The target is the phosphocarrier protein HPr from Chlamydiales.

Target sequence: MKKFSFAVTVTSPQGLHTRPATFIVKLLKGFSSTVTFTFNGETVNAKSVMNILLLAADQNSKIEVTVEGSDADLLKESLIKVFEQGFMERCNGG

Starting nanobody, numbered sequentially along the chain: QVQLQESGGGLVQAGGSLRLSCAASGNTFSGDTMGWYRQAPGKEREFVAAISIFGITLYADSVKGRFTISRDNAKNTVYLQMNSLKPEDTAVYYCASFGKNYWGQGTQVTVSS

Backbone model:
Amino acid sequence: MKKFSFAVTVTSPQGLHTRPATFIVKLLKGFSSTVTFTFNGETVNAKSVMNILLLAADQNSKIEVTVEGSDADLLKESLIKVFEQGFMERCNGG
Amino acid sequence: QVQLQESGGGLVQAGGSLRLSCAASGNTFSGDTMGWYRQAPGKEREFVAAISIFGITLYADSVKGRFTISRDNAKNTVYLQMNSLKPEDTAVYYCASFGKNYWGQGTQVTVSS
């Protein structure tokens, strides 16, 4: 079991609103590792859209991500790419 | 339940190419990160490549630039295109469903020099 933390930065102009939050949760549910987001002292289970929305993370917010599990490294790489690519509309399912 | 069936393995000379396929059945293929692991004789199973539901790909350093993973969600199928094969790529290749923690039975890839 690997456990570690890393940071991602919100680049979406409207922050982590419903659309990017849904995108993130769909991605994260494809992994067996547990994952939490911490922002402004609040830590939430990131596999819930409601939990991500509760962070109220605006553009340029720096979120600490903690992952634990056998696929934690793969989760980290996938999540970093998603945040770097900005949850754009052209990234739809398929 | 997700059931995974690999195909496309075989014997190939170094420098050659193979294309592996993994057909998935069950309820959650389109929602899951799919990928490939491999296990060479006497070694631990190691990660090869993964692809998310949104087409985001990850590769082991040892295969970057030579292997390409893709998925066809309409067919519930994941592909691994393996180019410029080397003898050290010899292994049983397993298709994996990361979210469900399912594994296929494996397909043998043997690369001769």

All structures here are computed, and each reported effect reflects how a predicted interface is rated, with nothing measured.

The first variant combines G31Y and D32G in CDR1 with I56K in CDR2, and it ranks far lower than the starting nanobody. Originally, binder G31 and D32 only graze the target around G30, while I56 rests against target K81 and V82. The variant cannot be placed reliably, so its new contacts are unknown. A lysine beside target K81 could be repelled, but the three substitutions cannot be judged separately.

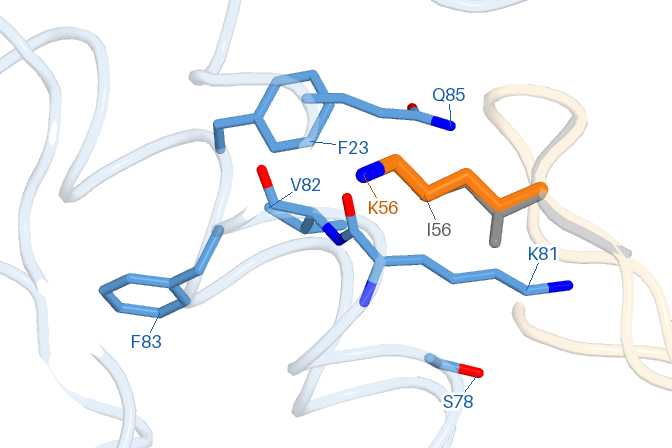
I56K, overlaid on the earlier pose near target K81 and V82, with the old side chain gray, the new one orange and target residues blue. Here and below, any dashes link polar atoms that lie close in one sampled model; a bond that most other predictions lack is treated as absent in the text.

With I53F alone, the modelled interaction gets weaker. Binder I53 in CDR2 lies against K26 on a target helix, and with phenylalanine there no dependable binding mode emerges. The larger ring may be hard to accommodate among its present neighbors. The starting nanobody remains the running best.

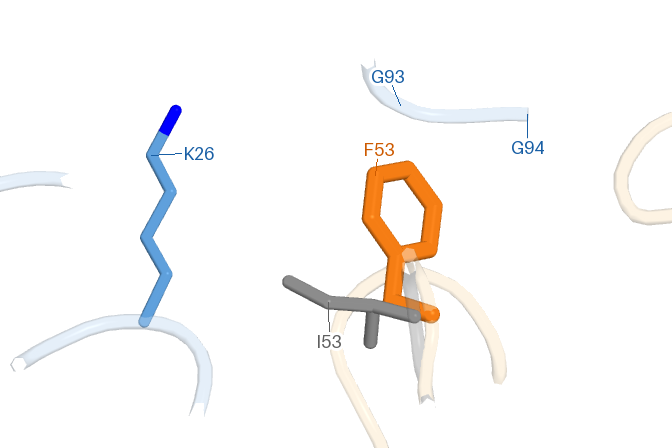
I53F, overlaid on the earlier pose beside target K26, G93 and G94.

L58N, also in CDR2, is predicted to be beneficial. The leucine touches target L74 and E77, whereas the asparagine keeps the L74 contact and forms hydrogen bonds to target S78 and K81. An amide plausibly suits this partly polar helix face better than a hydrocarbon does. Elsewhere, binder T33 gains a hydrogen bond to the backbone of target G30, binder A50 reaches target L74, and binder F54 reaches target E89. This variant becomes the running best.

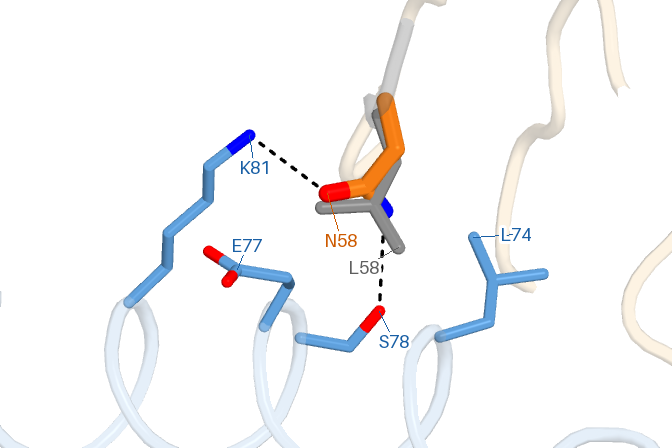
L58N with target L74, E77, S78 and K81.

Adding T33A in CDR1 makes the modelled interaction much weaker. Binder T33 sits against target F31 and bonds to the backbone of target G30 through both its own backbone and its side chain. Alanine has no hydroxyl, and the variant yields no trustworthy pose. That side-chain bond may matter in the current arrangement, so threonine stays for now.

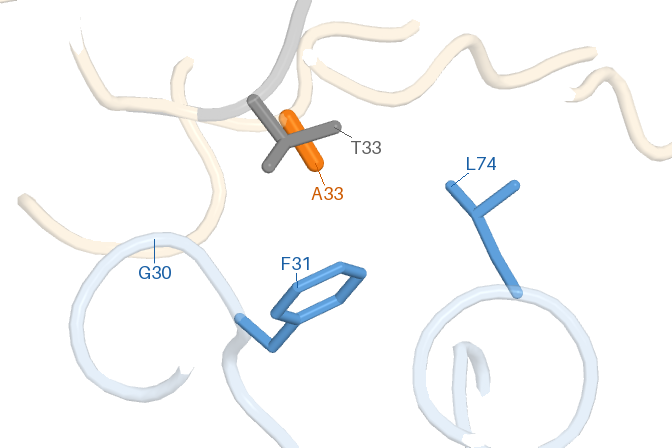
T33A beside target G30, F31 and L74.

G99D in CDR3 ranks far below the running best. Binder G99 makes a backbone-to-backbone hydrogen bond with target G30, and the aspartate variant has no reliable placement. Glycine lets two backbones approach closely and can adopt angles that other residues find difficult, so an added side chain could disturb this pairing.

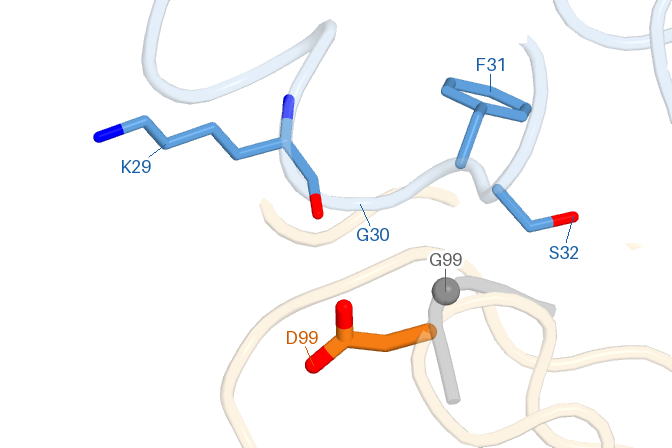
G99D, overlaid on the earlier pose along target K29 to S32.

The next variant carries A50T, F98Q and G99P, and is predicted to be strongly deleterious. In the running best, binder A50 and F98 both contact target L74, and the F98 backbone bonds to target S32. The variant's pose is too uncertain to interpret. Proline lacks a backbone NH and restricts the loop, which could spoil the pairing of position 99 with target G30, although the other two substitutions may contribute.

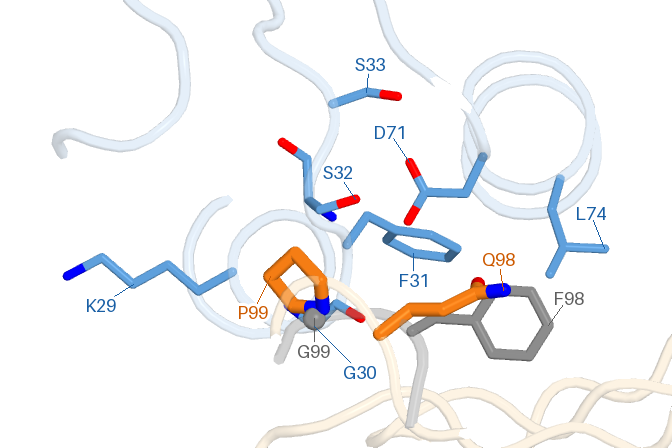
G99P and F98Q, overlaid on the earlier pose near target G30, F31, S32 and L74.

G55A, I56V and F98L together rank lower. Binder position 55 has no consistent target contact with either residue, and V56 keeps the isoleucine's contact with target K81 while adding S78. L98 lies against target F31, giving up the phenylalanine's contact with target L74 and its backbone bond to target S32. Binder F54 also loses target E89. The losses may outweigh the gains, but no single substitution can be blamed, and L58N remains the only one kept.

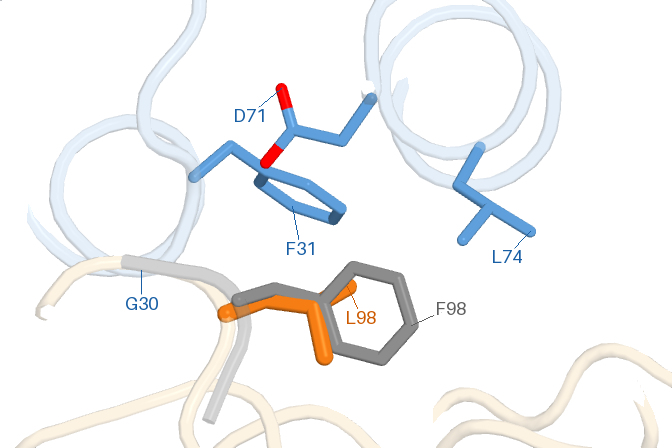
F98L among target G30, F31, D71 and L74.

When T33A, I53F and F54I are made together, the modelled interaction gets stronger. Binder A33 retains the backbone bond to target G30 and the contact with target F31. F53 extends from target K26 to F23 and L27. I54 keeps target F23 and L27, but exchanges K26 and E89 for S78, K81 and V82, bridging two helices.

The nanobody also shifts on the target. Binder S52 now touches target L74 and hydrogen bonds to S78, and binder I56 reaches L74 too. Binder A50 and N58 lose their close contact with target L74, and the backbone bond from binder T57 to target K81 disappears. T33A and I53F each rank lower alone, so their effects depend on context. Perhaps the smaller residue at 54 makes room for a ring at 53, though F54I is never tested by itself. All three are carried into the running best.

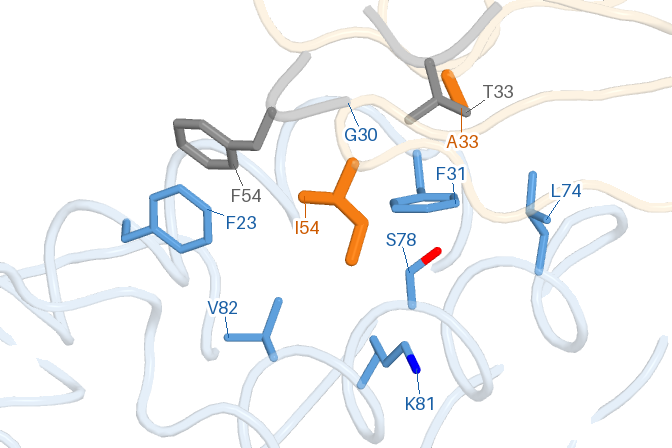
F54I and T33A with target F23, G30, F31, L74, S78, K81 and V82.

D32E in CDR1 ranks higher than this new running best. The aspartate lies against target G30, while the glutamate only brushes target K29 and G30. A longer acidic side chain might benefit from the nearby lysine's charge, but no salt bridge appears, and the contacts do not explain the gain. E32 is kept.

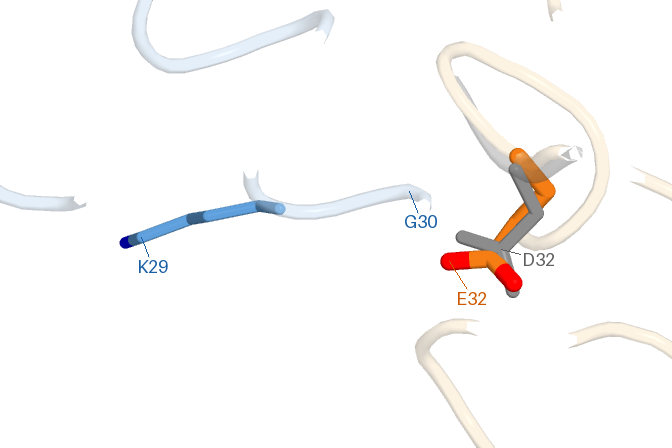
D32E beside target K29 and G30.

I51L, F53R and I54F, all in CDR2, are predicted to be strongly deleterious as a set. Binder I51 is marginal to the interface, but F53 covers target F23 and K26, and I54 fits among target F23, S78, K81 and V82. No convincing complex is predicted for the variant. Arginine would bring positive charge toward target K26, and phenylalanine at 54 could crowd the shifted pose.

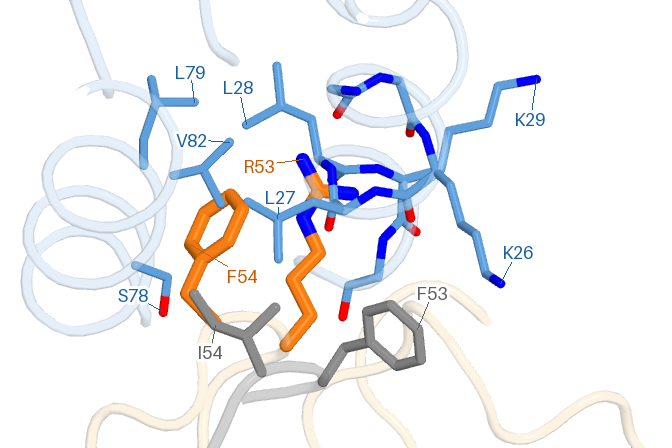
I54F and F53R, overlaid on the earlier pose near target K26, L27, S78 and V82.

With G31D, F53L and I56S, the modelled interaction gets much weaker. Binder G31 only skims the target, whereas F53 meets target F23 and K26, and I56 spans target L74, E77, S78 and K81. The new contacts cannot be determined with confidence. Leucine and serine both offer less nonpolar surface than the residues they replace, a plausible cost that cannot be separated from the effect of the added aspartate.

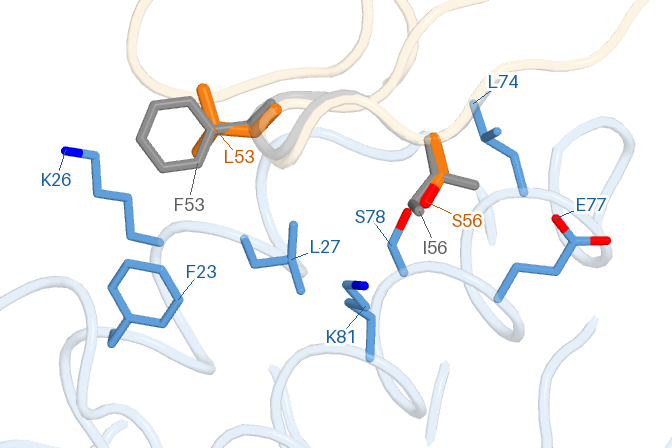
I56S and F53L, overlaid on the earlier pose near target F23, K26, L74 and K81.

A variant with G31A, T57V and N58Y ranks far lower. Binder A31 makes firmer contact with target K26 than glycine does, while positions 57 and 58 stay at the fringe of target L74 before and after. Binder S52 loses its contact with target F31. These modest changes do not readily account for so large a drop, and the extra contact at 31 is not enough to offset it.

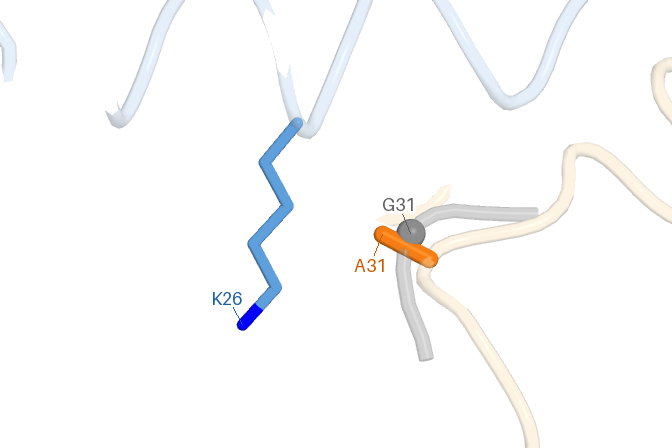
G31A next to target K26.

F98W alone is predicted to be highly deleterious. In the running best, binder F98 rests against target D71, but the tryptophan finds no stable partner. The nanobody moves, and binder S52, I54 and I56 lose target F31, F23 and K81, respectively. The bulkier ring probably does not fit the existing arrangement, so a change in CDR3 ends up costing contacts in CDR2.

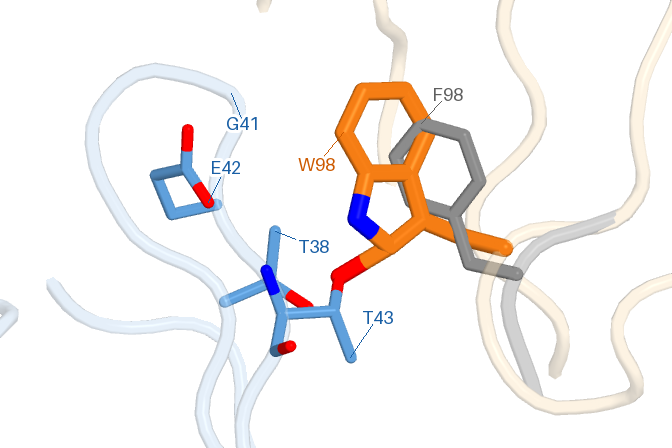
F98W, with the old binder overlaid on the new pose, near target T38, G41, E42 and T43.

G99L makes the modelled interaction much weaker. The glycine's backbone bond to target G30 persists in the running best, but the leucine variant cannot be positioned with confidence. Since an acidic and a nonpolar replacement both rank far lower, limited space or backbone geometry is a likelier explanation than charge.

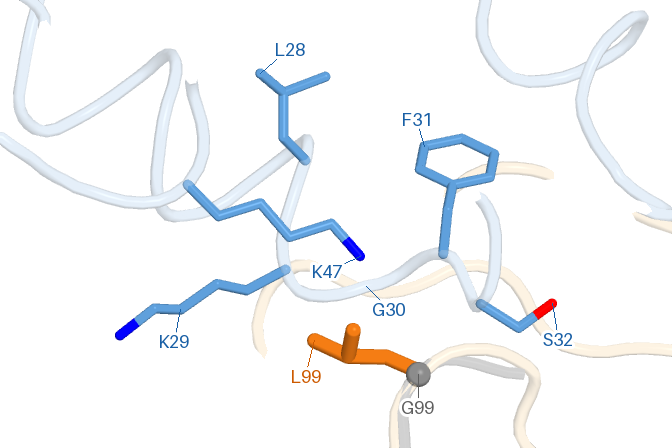
G99L, overlaid on the earlier pose beside target K29, G30, F31 and S32.

S30D in CDR1 is predicted to be neutral. Binder S30 hydrogen bonds to target K26, and the aspartate forms a salt bridge with the same lysine. Charged groups give up favorable contact with water when they pair, which may explain why this exchange brings no clear gain. The running best keeps serine.

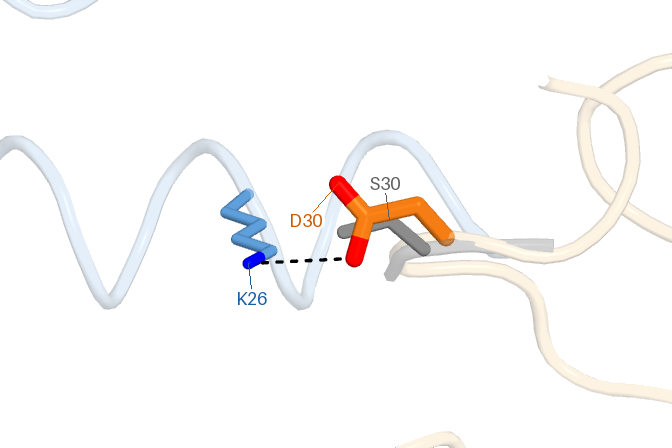
S30D with target K26.

Combining S52W, I56F and G99R gives a variant that ranks far lower. Binder S52 nestles against target F31 and L74 while bonding to S78, I56 lies along the same helix as L74 and S78, and G99 pairs with target G30. All three replacements are bulkier, and no reliable pose results. Crowding is plausible, but the loss of G99 might be sufficient by itself.

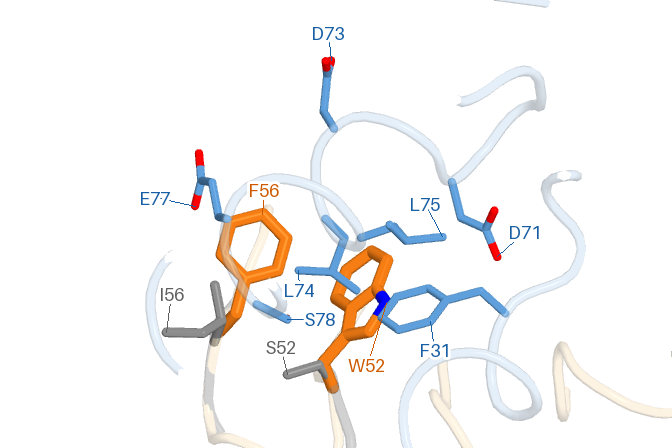
I56F and S52W, overlaid on the earlier pose near target F31, L74, E77 and S78.

E32T, I51Y and I54V together weaken the modelled interaction sharply. Binder E32 and I51 touch the target only lightly, while I54 contacts target F23, S78, K81 and V82. The variant's placement is uncertain. Valine may fill that site less well, and tyrosine at 51, a position that usually faces into the nanobody, could distort CDR2. Neither possibility is tested alone.

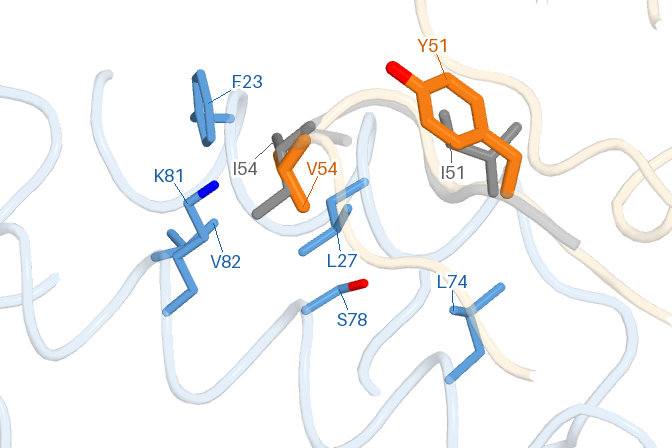
I54V and I51Y with target F23, L27, L74, S78, K81 and V82.

A33L, I54D and F98W are predicted to be strongly deleterious in combination, and again no dependable pose is found. Leucine adds bulk where binder A33 meets target G30 and F31, while aspartate puts a charge where binder I54 meets nonpolar target F23 and V82. F98W replaces the ring that contacts target D71 and already ranks far lower alone, so this variant says little about the other two substitutions.

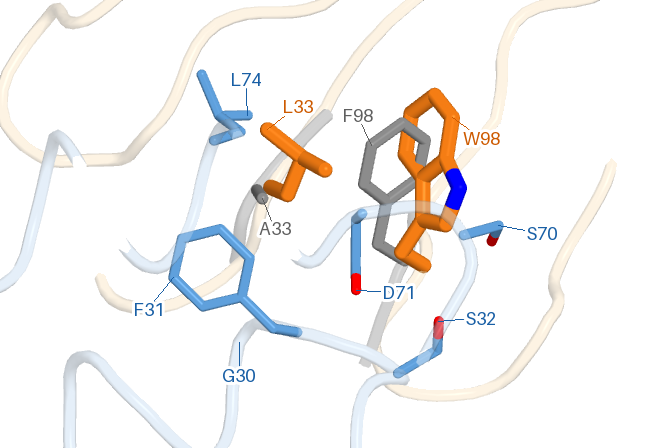
F98W and A33L, overlaid on the earlier pose near target G30, F31, D71 and L74.

The best design overall carries D32E, T33A, I53F, F54I and L58N. It ranks far higher than the starting nanobody, and its interface is predicted with confidence.

Final sequence: QVQLQESGGGLVQAGGSLRLSCAASGNTFSGEAMGWYRQAPGKEREFVAAISFIGITNYADSVKGRFTISRDNAKNTVYLQMNSLKPEDTAVYYCASFGKNYWGQGTQVTVSS

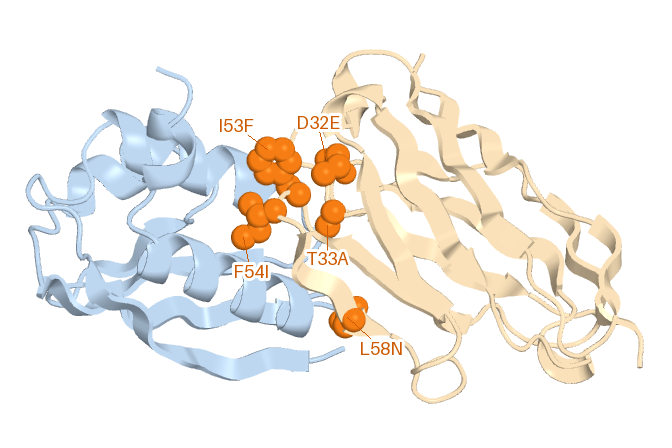
The whole final complex, with the target pale blue, the binder pale orange and side chains that differ from the start as orange spheres.

On this target, the predictions favor a binder that covers two neighboring helices and pairs its backbone with the adjacent loop. CDR2 supplies the main nonpolar contacts: an aromatic F53 against target F23 and K26, a branched I54 between target F23 and V82, and I56 along target L74 to K81. The small, polar S52 fits beside target F31 and L74 and bonds to S78. At the loop, binder A33 and G99 both make backbone bonds to target G30, and binder F98 rests against target D71. A33 and F53 are favored as a group with I54, and not as individual substitutions.

Around the edge, the predictions accept serine or aspartate at binder position 30 to engage target K26, and prefer glutamate to aspartate at 32. Asparagine at 58 is favored in the earlier pose, though it is peripheral in the final one. The clearest things to avoid are replacing G99 and enlarging F98 to tryptophan. Added bulk at binder position 52 and charge at 53, 54 or 56 also look unfavorable, although that evidence comes only from variants with several substitutions.